Q: The target is an integrase from bacteria, possibly one domain of it: MSLPGQKTTTSSIDWDDFKSLIFKLERDKNYKYCLLIATGVFTGLRISDLLQLRWCQFDDTNYLNVVEKKTKKPRKIKINPDLLDLIERIQVKMEITDTSQYIFLNRYGTKPIDRSWVNVNLKKIFKKYKIEVEGNVSTHMFRKTLGNRILKLNNYSNESIVLLNSIFQHSSIQLTKVYLGIKEREIMGVYDSLHL
The starting nanobody, numbered sequentially along the chain, is: QVQLQESGGGLVQAGGSLRLSCAASGSISDRYVFGWYRQAPGKEREFVAAITREGTTGYADSVKGRFTISRDNAKNTVYLQMNSLKPEDTAVYYCAVRRRFNSDYLYWGQGTQVTVSS

A model of the two together, with the target as the first chain:
Amino acid sequence: MSLPGQKTTTSSIDWDDFKSLIFKLERDKNYKYCLLIATGVFTGLRISDLLQLRWCQFDDTNYLNVVEKKTKKPRKIKINPDLLDLIERIQVKMEITDTSQYIFLNRYGTKPIDRSWVNVNLKKIFKKYKIEVEGNVSTHMFRKTLGNRILKLNNYSNESIVLLNSIFQHSSIQLTKVYLGIKEREIMGVYDSLHL
Amino acid sequence: QVQLQESGGGLVQAGGSLRLSCAASGSISDRYVFGWYRQAPGKEREFVAAITREGTTGYADSVKGRFTISRDNAKNTVYLQMNSLKPEDTAVYYCAVRRRFNSDYLYWGQGTQVTVSS
């Protein structure tokens, strides 16, 4: 039986743990999941759009253009130079010669890997590298990790929440707040502010 | 406009070594990925090795541990040190460049012959 609350929400990855995990995955030659986690966090793409990415969608313009399956809306995502360098480095290490191919291929090389298989492997990866999170480990944590990092860097300002609402293309600000667990953090912070 | 000039090919006995050089001239982008390819008679051109501006390398399985790619960014020159050569390494070796993330190689050298006798 799981702990209360842990199965109902997906946690974000601590930023230092995220950076350490990316380094360790590349070091240990788990290139697919190194790129999947890094790209998922830096782009904030939903897993269904993330898994459809092809090598040739990245170039020296530092922009990624996608049409999101869920919303049918185009997105133009500015790609961090560190992410571009990682993608190039791994593309070379994986000996990719056909850049029209999917980045996240299944074991047969025929189509992208399945989301449920990604979830299974993410749980194994977090156990292997001893990354502790309060909630469920799943593909949903990439966008939450991005959102929480941006909020933290901007001192949880209302402006940053509005920007994240646009980035995530949520239908309301309340949905974005719930998605990032902001109300729960605010309530818990009230208790923590009580000193003797 | 980039021109690529290979050199260092020749005839060598099995177990021997050769060092290929590829000098690039013209409008060289700092972000180009350099590659070595080879084509044996009657076979398709195949990947040998690649190197990024930052020095990240990749190798075909058939040459790992025997070949080393390196680059001198100041001279715009790429090298292929080939050790423990086998008759199967006999081919014309081509230097090529592409942009990052691109499958299309923009410029190719004329090739240099490597012949490994048994």
């Amino acid at each position: 039986m799981s702990l209360p609350g842990q199965k109902t929400t997906t946690s974000s990855i601590d930023w230092d743990d995220f950076k350490s995990l990316i380094f360790k995955l590349e070091r240990d030659k788990n290139y697919k999941y190194c790129l999947l986690i890094a790209t998922g966090v830096f782009t904030g793409l939903r897993i269904s759009d993330l898994l459809q990415l092809r090598w040739c969608q990245f170039d020296d313009t530092n922009y990624l253009n996608v049409v999101e399956k869920k919303t049918k809306k185009p997105r133009k995502i500015k790609i961090n130079p560190d992410l571009l360098d990682l993608i190039e480095r791994i593309q070379v290490k994986m000996e990719i010669t056909d850049t029209s191919q999917y980045i996240f291929l299944n074991r047969y090389g025929t189509k992208p890997i399945d989301r449920s298989w990604v979830n299974v492997n993410l749980k194994k990866i977090f156990k292997k590298y001893k990354i502790e999170v309060e909630g469920n480990v799943s593909t949903h944590m990439f966008r939450k990790t991005l959102g929480n990092r941006i909020l933290k860097l901007n001192n949880y300002s209302n402006e940053s929440i509005v920007l994240l609402n646009s980035i995530f293309q949520h239908s309301s600000i309340q949905l974005t707040k719930v998605y990032l667990g902001i109300k729960e953090r605010e309530i818990m912070g009230v208790y923590d502010s009580l000193h003797l | 406009q980039v021109q690529l000039q290979e050199s260092g090919g020749g005839l060598v006995q099995a177990g021997g070594s050769l060092r290929l050089s590829c000098a690039a001239s013209g409008s060289i982008s700092d972000r180009y990925v350099f590659g070595w390819y080879r084509q044996a008679p009657g076979k398709e051109r195949e990947f040998v090795a690649a190197i990024t501006r930052e020095g990240t390398t990749g190798y075909a399985d058939s040459v790992k541990g025997r070949f080393t790619i390196s680059r001198d960014n100041a001279k715009n020159t790429v090298y292929l040190q080939m050790n423990s050569l086998k008759p199967e390494d006999t081919a014309v070796y081509y230097c090529a460049v592409r942009r990052r993330f691109n499958s299309d190689y923009l410029y190719w050298g004329q090739g240099t012959q490597v012949t490994v006798s048994s």
Structures and binding changes alike come from a computer model's judgement of the interface, not from the lab. The starting design is the first current lead. Do T52R and F101I, made together, render it less effective at binding the target?

A: Yes, much less effective, by prediction. Thr52, in CDR2, rests against the target's Glu88 and Val92, while Phe101, in CDR3, covers the target's Phe58, Asp59, Leu84, Ile87 and Glu88. With both changed, the model no longer settles on a way of docking, so there are no new contacts to read. Isoleucine is smaller than phenylalanine and not aromatic, so it may cover less of that surface, but the pair can't be untangled. The starting design remains the current lead.

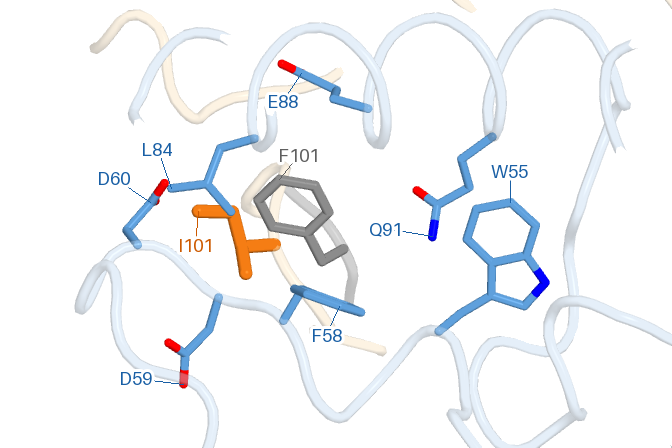
F101I near the target's Trp55, Phe58, Asp59, Asp60, Leu84, Glu88 and Gln91 (blue), with the old side chain gray and the new one orange, laid onto the earlier design's pose. Here and below, any dashes link polar atoms that lie close in one sampled model; the text counts only contacts that most of the models share.

Q: I'd be much obliged if you could tell me whether R31T, Y59R and R100V together improve the affinity of this binder for the target.

A: No, predicted affinity drops sharply. In the lead, Arg31 of CDR1 forms a salt bridge with the target's Asp85, and Arg100 of CDR3 forms salt bridges with the target's Asp60, Asp85 and Glu88. Tyr59, in CDR2, only grazes Glu95. The mutant has no reliably modelled interface. Threonine and valine carry no charge, so the likeliest reason is that the target's acidic residues lose their partners, though Y59R changes too. The lead is unchanged.

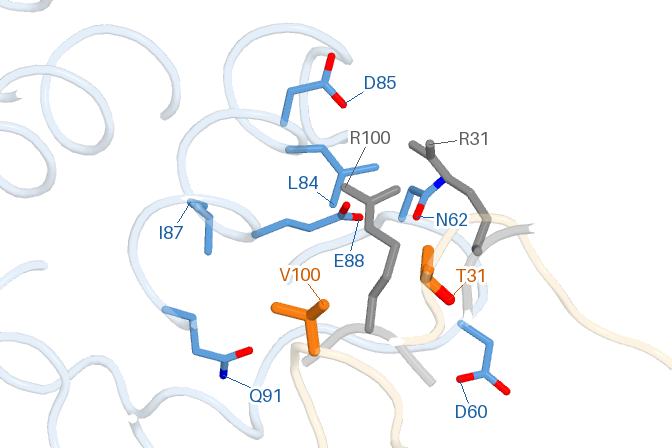
R31T and R100V beside the target's Asp60, Asn62, Leu84, Asp85, Ile87, Glu88 and Gln91.

Q: Would the T52R, G58L, Y59K variant bind the target weaker than the current lead, or stronger?

A: Weaker, most likely, and by a wide margin. All three edits are in CDR2. Thr52 sits against the target's Glu88 and Val92, Gly58 lightly meets Val92, and Tyr59 lightly meets Glu95. Once they change, the predicted pose becomes too uncertain to interpret. Two added positive charges might have been expected to suit the glutamates, yet the mutant fails; perhaps the larger side chains at 52 and 58 crowd the site. No single edit can be blamed, and the lead stays.

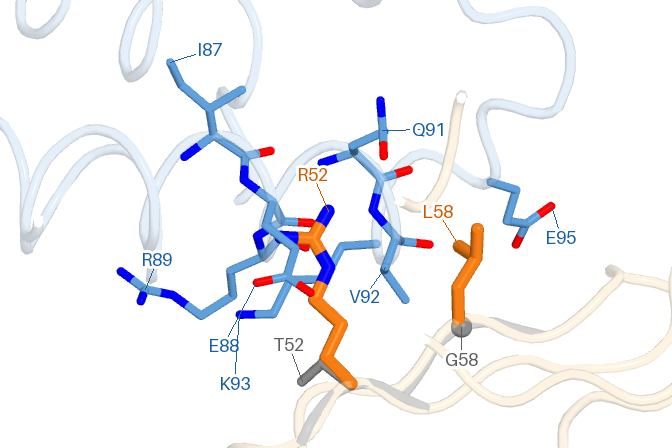
T52R and G58L near the target's Ile87, Glu88, Arg89, Gln91, Val92, Lys93 and Glu95, laid onto the earlier design's pose.

Q: Do R31I, T52I and R53W render the binder less effective at binding the target?

A: Yes, far less effective, the model predicts. Arg31 gives up its salt bridge to the target's Asp85, and Thr52 its place against Glu88 and Val92. Arg53, also in CDR2, has no steady contact with the target to lose. No dependable new contacts appear. Isoleucine can't pair with Asp85's charge, which may explain part of the drop; the shares of T52I and R53W are unknown. The lead holds.

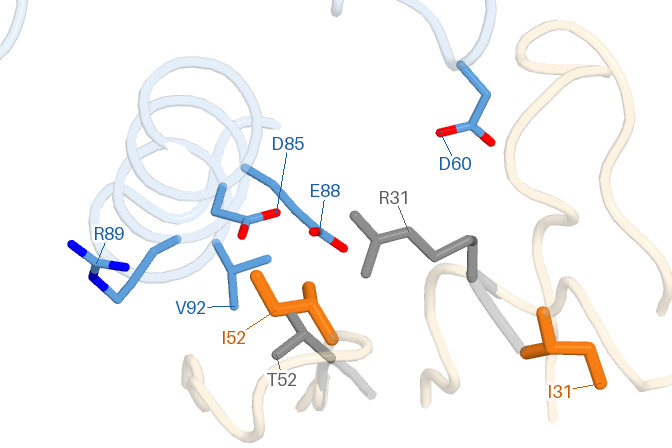
R31I and T52I near the target's Asp60, Asp85, Glu88, Arg89 and Val92, laid onto the earlier design's pose.

Q: I'd be much obliged if you could tell me whether T52R, T57F and S103L improve the affinity of this binder.

A: No, predicted affinity falls steeply. Thr52 touches the target's Glu88 and Val92, and Thr57, in CDR2, makes slight contact with Val92 and Lys93. Ser103, in CDR3, rests on Thr99 and hydrogen-bonds to it. The mutant leaves no trustworthy interface. Leucine can't form a side-chain hydrogen bond, so S103L may contribute, but the three edits arrive together. The lead carries on unchanged.

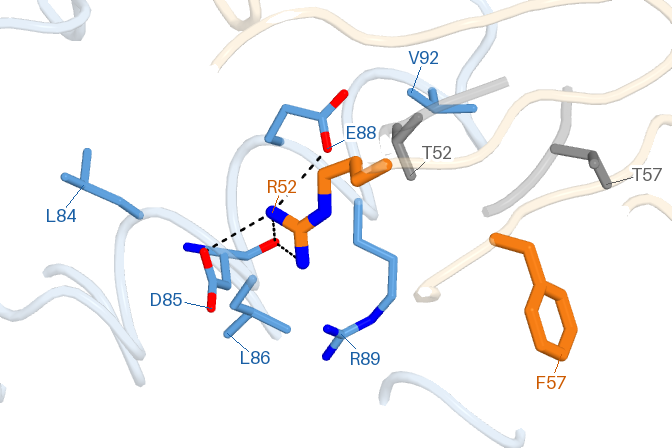
T52R and T57F beside the target's Leu84, Asp85, Leu86, Glu88, Arg89 and Val92.

Q: Would the N102Q, S103G variant bind the target weaker than the current lead, or stronger?

A: Probably neither; the two are predicted to be roughly equal. Both edits are in CDR3. Asn102 only skims the target's Thr99, whereas Gln102 lightly reaches Cys56, Phe58, Asp59 and Thr99. Gly103 loses the serine side chain but hydrogen-bonds to Thr99 through its own backbone. That bond, with glutamine's wider reach, may offset the loss. The mutant isn't carried forward.

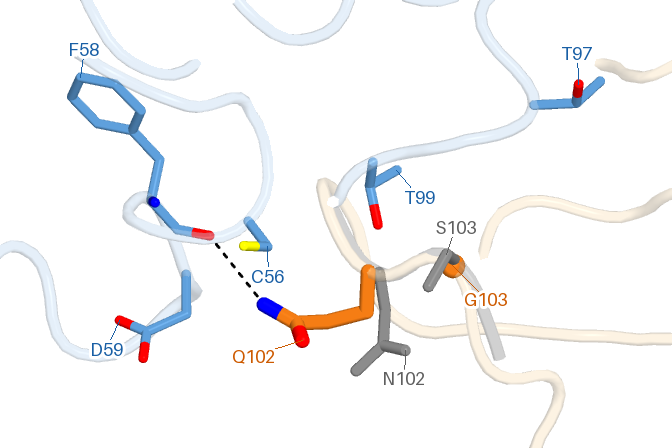
N102Q and S103G beside the target's Cys56, Phe58, Asp59, Thr97 and Thr99.

Q: Do R31N, G58T and F101L render the binder less effective at binding the target?

A: Yes, much less effective in the model. Arg31 holds the target's Asp85 by a salt bridge, Gly58 lightly touches Val92, and Phe101 covers Phe58, Asp59, Leu84, Ile87 and Glu88. The mutant's docking can't be predicted with confidence. Asparagine is polar but uncharged, and leucine lacks the aromatic ring, so either could weaken the hold; this trio doesn't say which. The lead stays put.

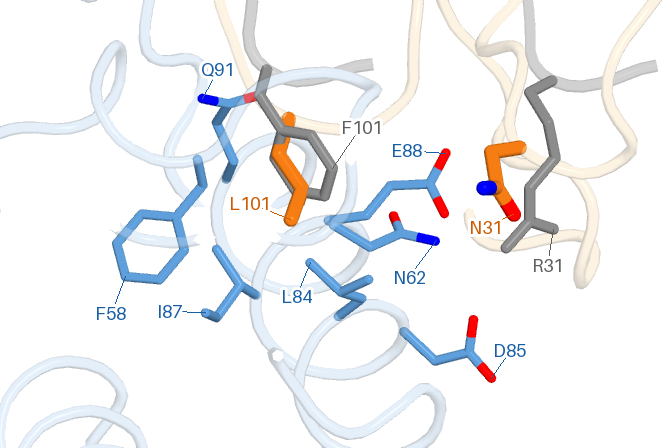
R31N and F101L near the target's Phe58, Asn62, Leu84, Asp85, Ile87, Glu88 and Gln91.

Q: I'd be much obliged if you could tell me whether T57S and Y59R improve the affinity of this binder.

A: Yes, predicted affinity improves. Ser57 keeps the light contact that Thr57 had with the target's Val92 and Lys93. At 59, a slight touch on Glu95 becomes a hydrogen bond, made by the binder's backbone rather than the new side chain. Arginine's positive charge may also suit the acidic Glu95. The edits aren't separated, and both go into the new current lead.

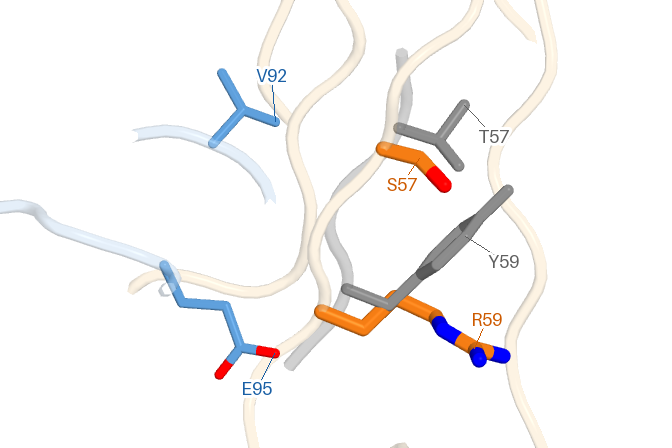
T57S and Y59R beside the target's Val92 and Glu95.

Q: Would the R100T, F101K variant bind the target weaker than the current lead, or stronger?

A: Weaker, most likely, and far so. Arg100 forms salt bridges with the target's Asp60, Asp85 and Glu88, and its neighbour Phe101 covers Phe58, Asp59, Leu84, Ile87 and Glu88. With both replaced, the model finds no convincing pose. The pair removes a charge at 100 and puts one where a nonpolar ring had been, a plausible double cost. The lead with Ser57 and Arg59 remains.

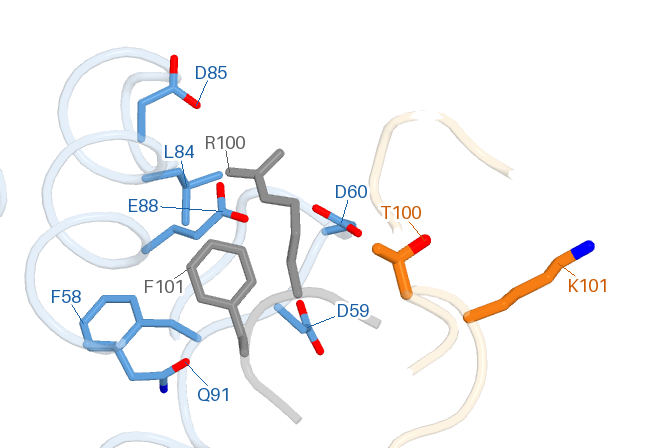
R100T and F101K near the target's Phe58, Asp59, Asp60, Leu84, Asp85, Glu88 and Gln91, laid onto the earlier design's pose.

Q: Does A50M, on its own, render the binder less effective at binding the target?

A: No, more effective, by prediction. Ala50, in CDR2, hardly meets the target's Val92, while Met50 lies firmly against Val92 and Glu95. Elsewhere, Arg31 gains a salt bridge with Glu88, and the Ser103 side chain a hydrogen bond to Thr99's backbone; Phe47, in the framework, lets go of Glu95. Methionine's longer nonpolar side chain probably covers Val92 better. Being a single edit, A50M earns the credit and joins the current lead.

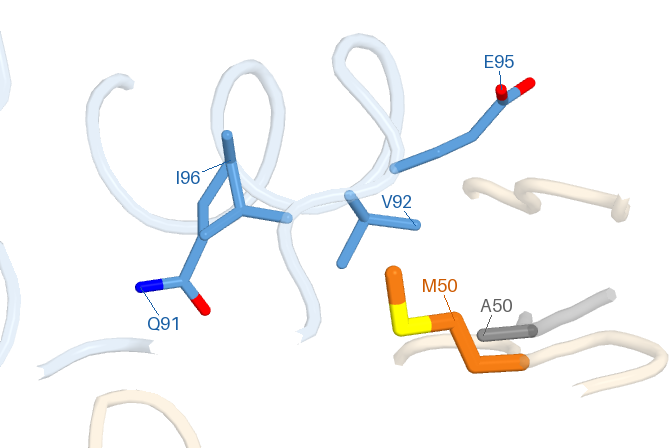
A50M beside the target's Gln91, Val92, Glu95 and Ile96.

Q: I'd be much obliged if you could tell me whether R100P alone improves the affinity of this binder.

A: No, predicted affinity drops heavily. Pro100 still rests against the target's Glu88, but the salt bridges from Arg100 to Asp60, Asp85 and Glu88 are gone. The binder's Arg99 picks up one with Asp60, while Ser103 loses its side-chain hydrogen bond to Thr99's backbone. The lost charge pairing is the likely cause, and Arg99 doesn't make up for it. Here position 100 is isolated. The lead keeps Arg100.

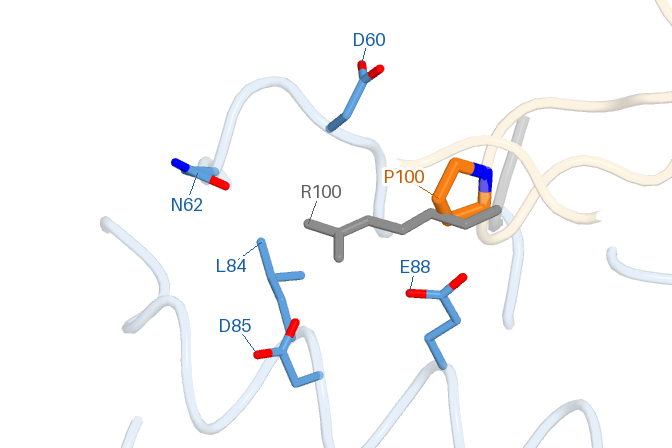
R100P beside the target's Asp60, Asn62, Leu84, Asp85 and Glu88.

Q: Would the V33I, N102H, D104P variant bind the target weaker than the current lead, or stronger?

A: Stronger, most likely. Ile33, in CDR1, adds a light touch on the target's Val92 to the one Val33 had on Glu88. His102 sits against Cys56, where Asn102 merely brushed Thr99. Residue 104, in CDR3, has no steady contact before or after. Arg100's backbone gains a hydrogen bond to Gln91, though Arg31 loses its salt bridge with Glu88. The larger side chains at 33 and 102 may add coverage, but the credit is shared. All three edits enter the new current lead.

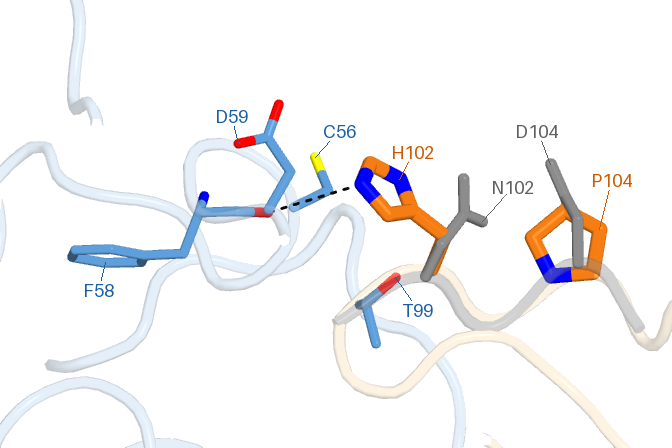
N102H and D104P near the target's Cys56, Phe58, Asp59 and Thr99.

Q: Do I33H, H102L and S103Q render the binder less effective at binding the target?

A: Yes, far less effective, as modelled. Ile33 lightly touches the target's Glu88 and Val92, and His102 rests on Cys56. Ser103 lies against Asp98 and Thr99, with hydrogen bonds to Thr99 from both its side chain and its backbone. None of this can be traced in the mutant, whose pose is unreliable. Glutamine's bulk may not fit where the small serine sits, but the other two edits could matter as much. The lead stays.

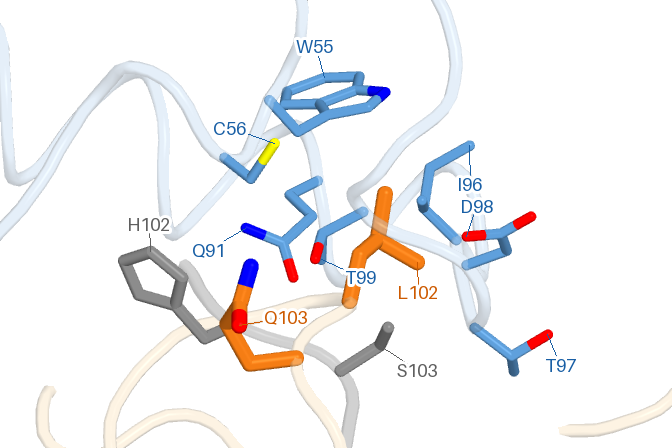
H102L and S103Q near the target's Trp55, Cys56, Gln91, Ile96, Thr97, Asp98 and Thr99, laid onto the earlier design's pose.

Q: I'd be much obliged if you could tell me whether M50A, S57T and R59Y, which restore the starting residues at those positions, improve the affinity of this binder.

A: No, predicted affinity drops sharply. Ala50 keeps only a faint contact with the target's Val92, losing Met50's hold on Val92 and Glu95. Positions 57 and 59 keep their light contacts, and Arg100's backbone loses its hydrogen bond to Gln91. Less nonpolar cover at 50 is a likely factor, in line with A50M's gain, but these contacts don't fully explain so large a fall. The lead is kept.

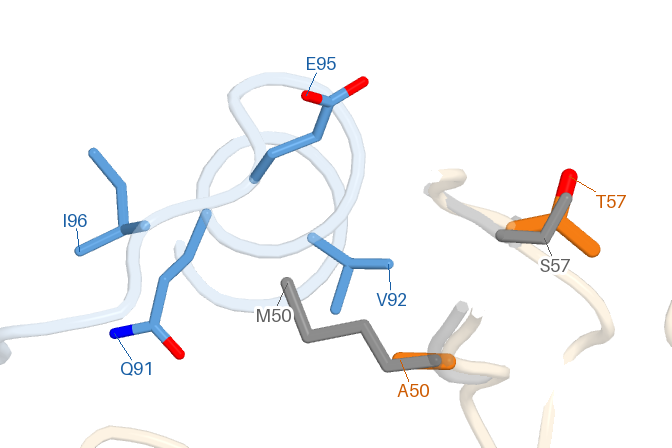
M50A and S57T beside the target's Gln91, Val92, Glu95 and Ile96.

Q: Would the R98E, F101I, S103G variant bind the target weaker than the current lead, or stronger?

A: Weaker, most likely, and by a lot. All three edits are in CDR3. Arg98 hydrogen-bonds to the target's Gln91, Phe101 covers the patch from Phe58 to Glu88, and Ser103 bonds to Thr99. The model can't place the mutant securely. R98E puts a negative charge near an acidic surface, which may repel. S103G was tolerated alongside N102Q, so it looks the less likely culprit, though that was in an earlier lead. Nothing is carried forward.

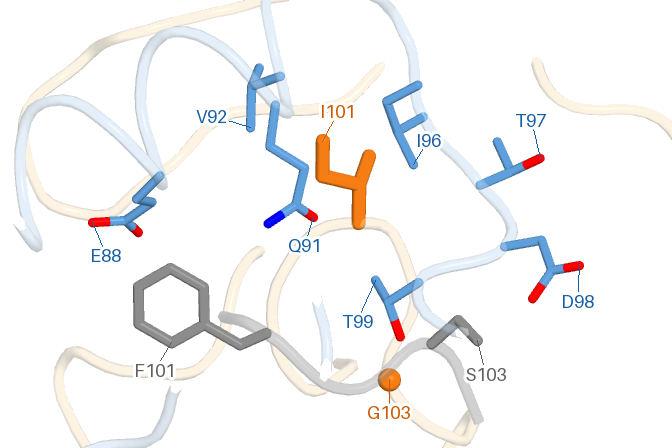
F101I and S103G near the target's Glu88, Gln91, Val92, Ile96, Thr97, Asp98 and Thr99, laid onto the earlier design's pose.

Q: Do I33V, T56V and F101H render the binder less effective at binding the target?

A: Yes, much less effective, the prediction says. Ile33 makes light contact with the target's Glu88 and Val92, and Thr56, in CDR2, rests on Arg89, Val92 and Lys93. Phe101 covers Phe58, Asp59, Leu84, Ile87 and Glu88. No interface survives with any certainty. Histidine is aromatic but smaller and more polar than phenylalanine, so it may suit this largely nonpolar contact less well; the other edits leave that open. The lead stands.

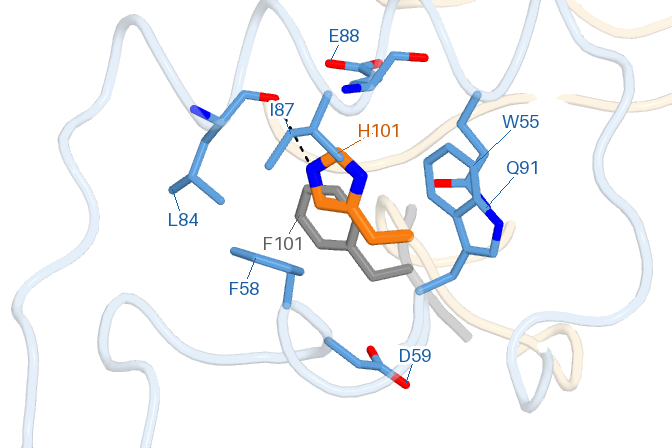
F101H near the target's Trp55, Phe58, Asp59, Leu84, Ile87, Glu88 and Gln91.

Q: Which design is the overall best, then?

A: The lead that took in V33I, N102H and D104P, on top of T57S, Y59R and A50M. It is predicted to bind far better than the starting design. Its sequence is: QVQLQESGGGLVQAGGSLRLSCAASGSISDRYIFGWYRQAPGKEREFVAMITREGTSGRADSVKGRFTISRDNAKNTVYLQMNSLKPEDTAVYYCAVRRRFHSPYLYWGQGTQVTVSS

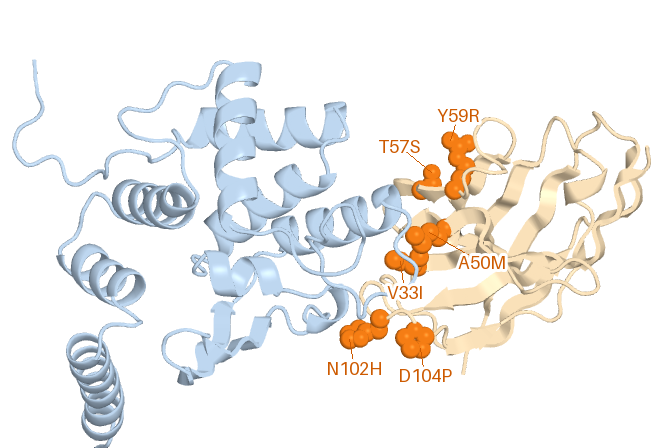
The whole final complex, target pale blue and binder pale orange, with the side chains that differ from the start as orange spheres.

Q: What does this target want from a binder?

A: The predictions favor positive charge facing the target's acidic Asp60, Asp85 and Glu88. Arg100 is the clearest case: proline alone costs a great deal, and valine and threonine fail in company. Arg31 looks similar, since threonine, isoleucine and asparagine all sit in failing mutants, but never alone.

Next to that charge, position 101 seems to want a large, nonpolar aromatic side chain. Isoleucine, leucine, lysine and histidine all accompany steep drops, though always with other edits. At 50, a long nonpolar side chain such as methionine is favored against Val92, on the strength of a single edit.

The rest is less certain. Thr52 is best left alone, as arginine and isoleucine appear only in failing groups. Arg59 and His102 each arrived in a group that gained. Ser103 may be replaceable by glycine, while leucine and glutamine there went with losses. What to avoid is stripping the charge from 100, shrinking 50, or, more tentatively, placing negative charge at 98.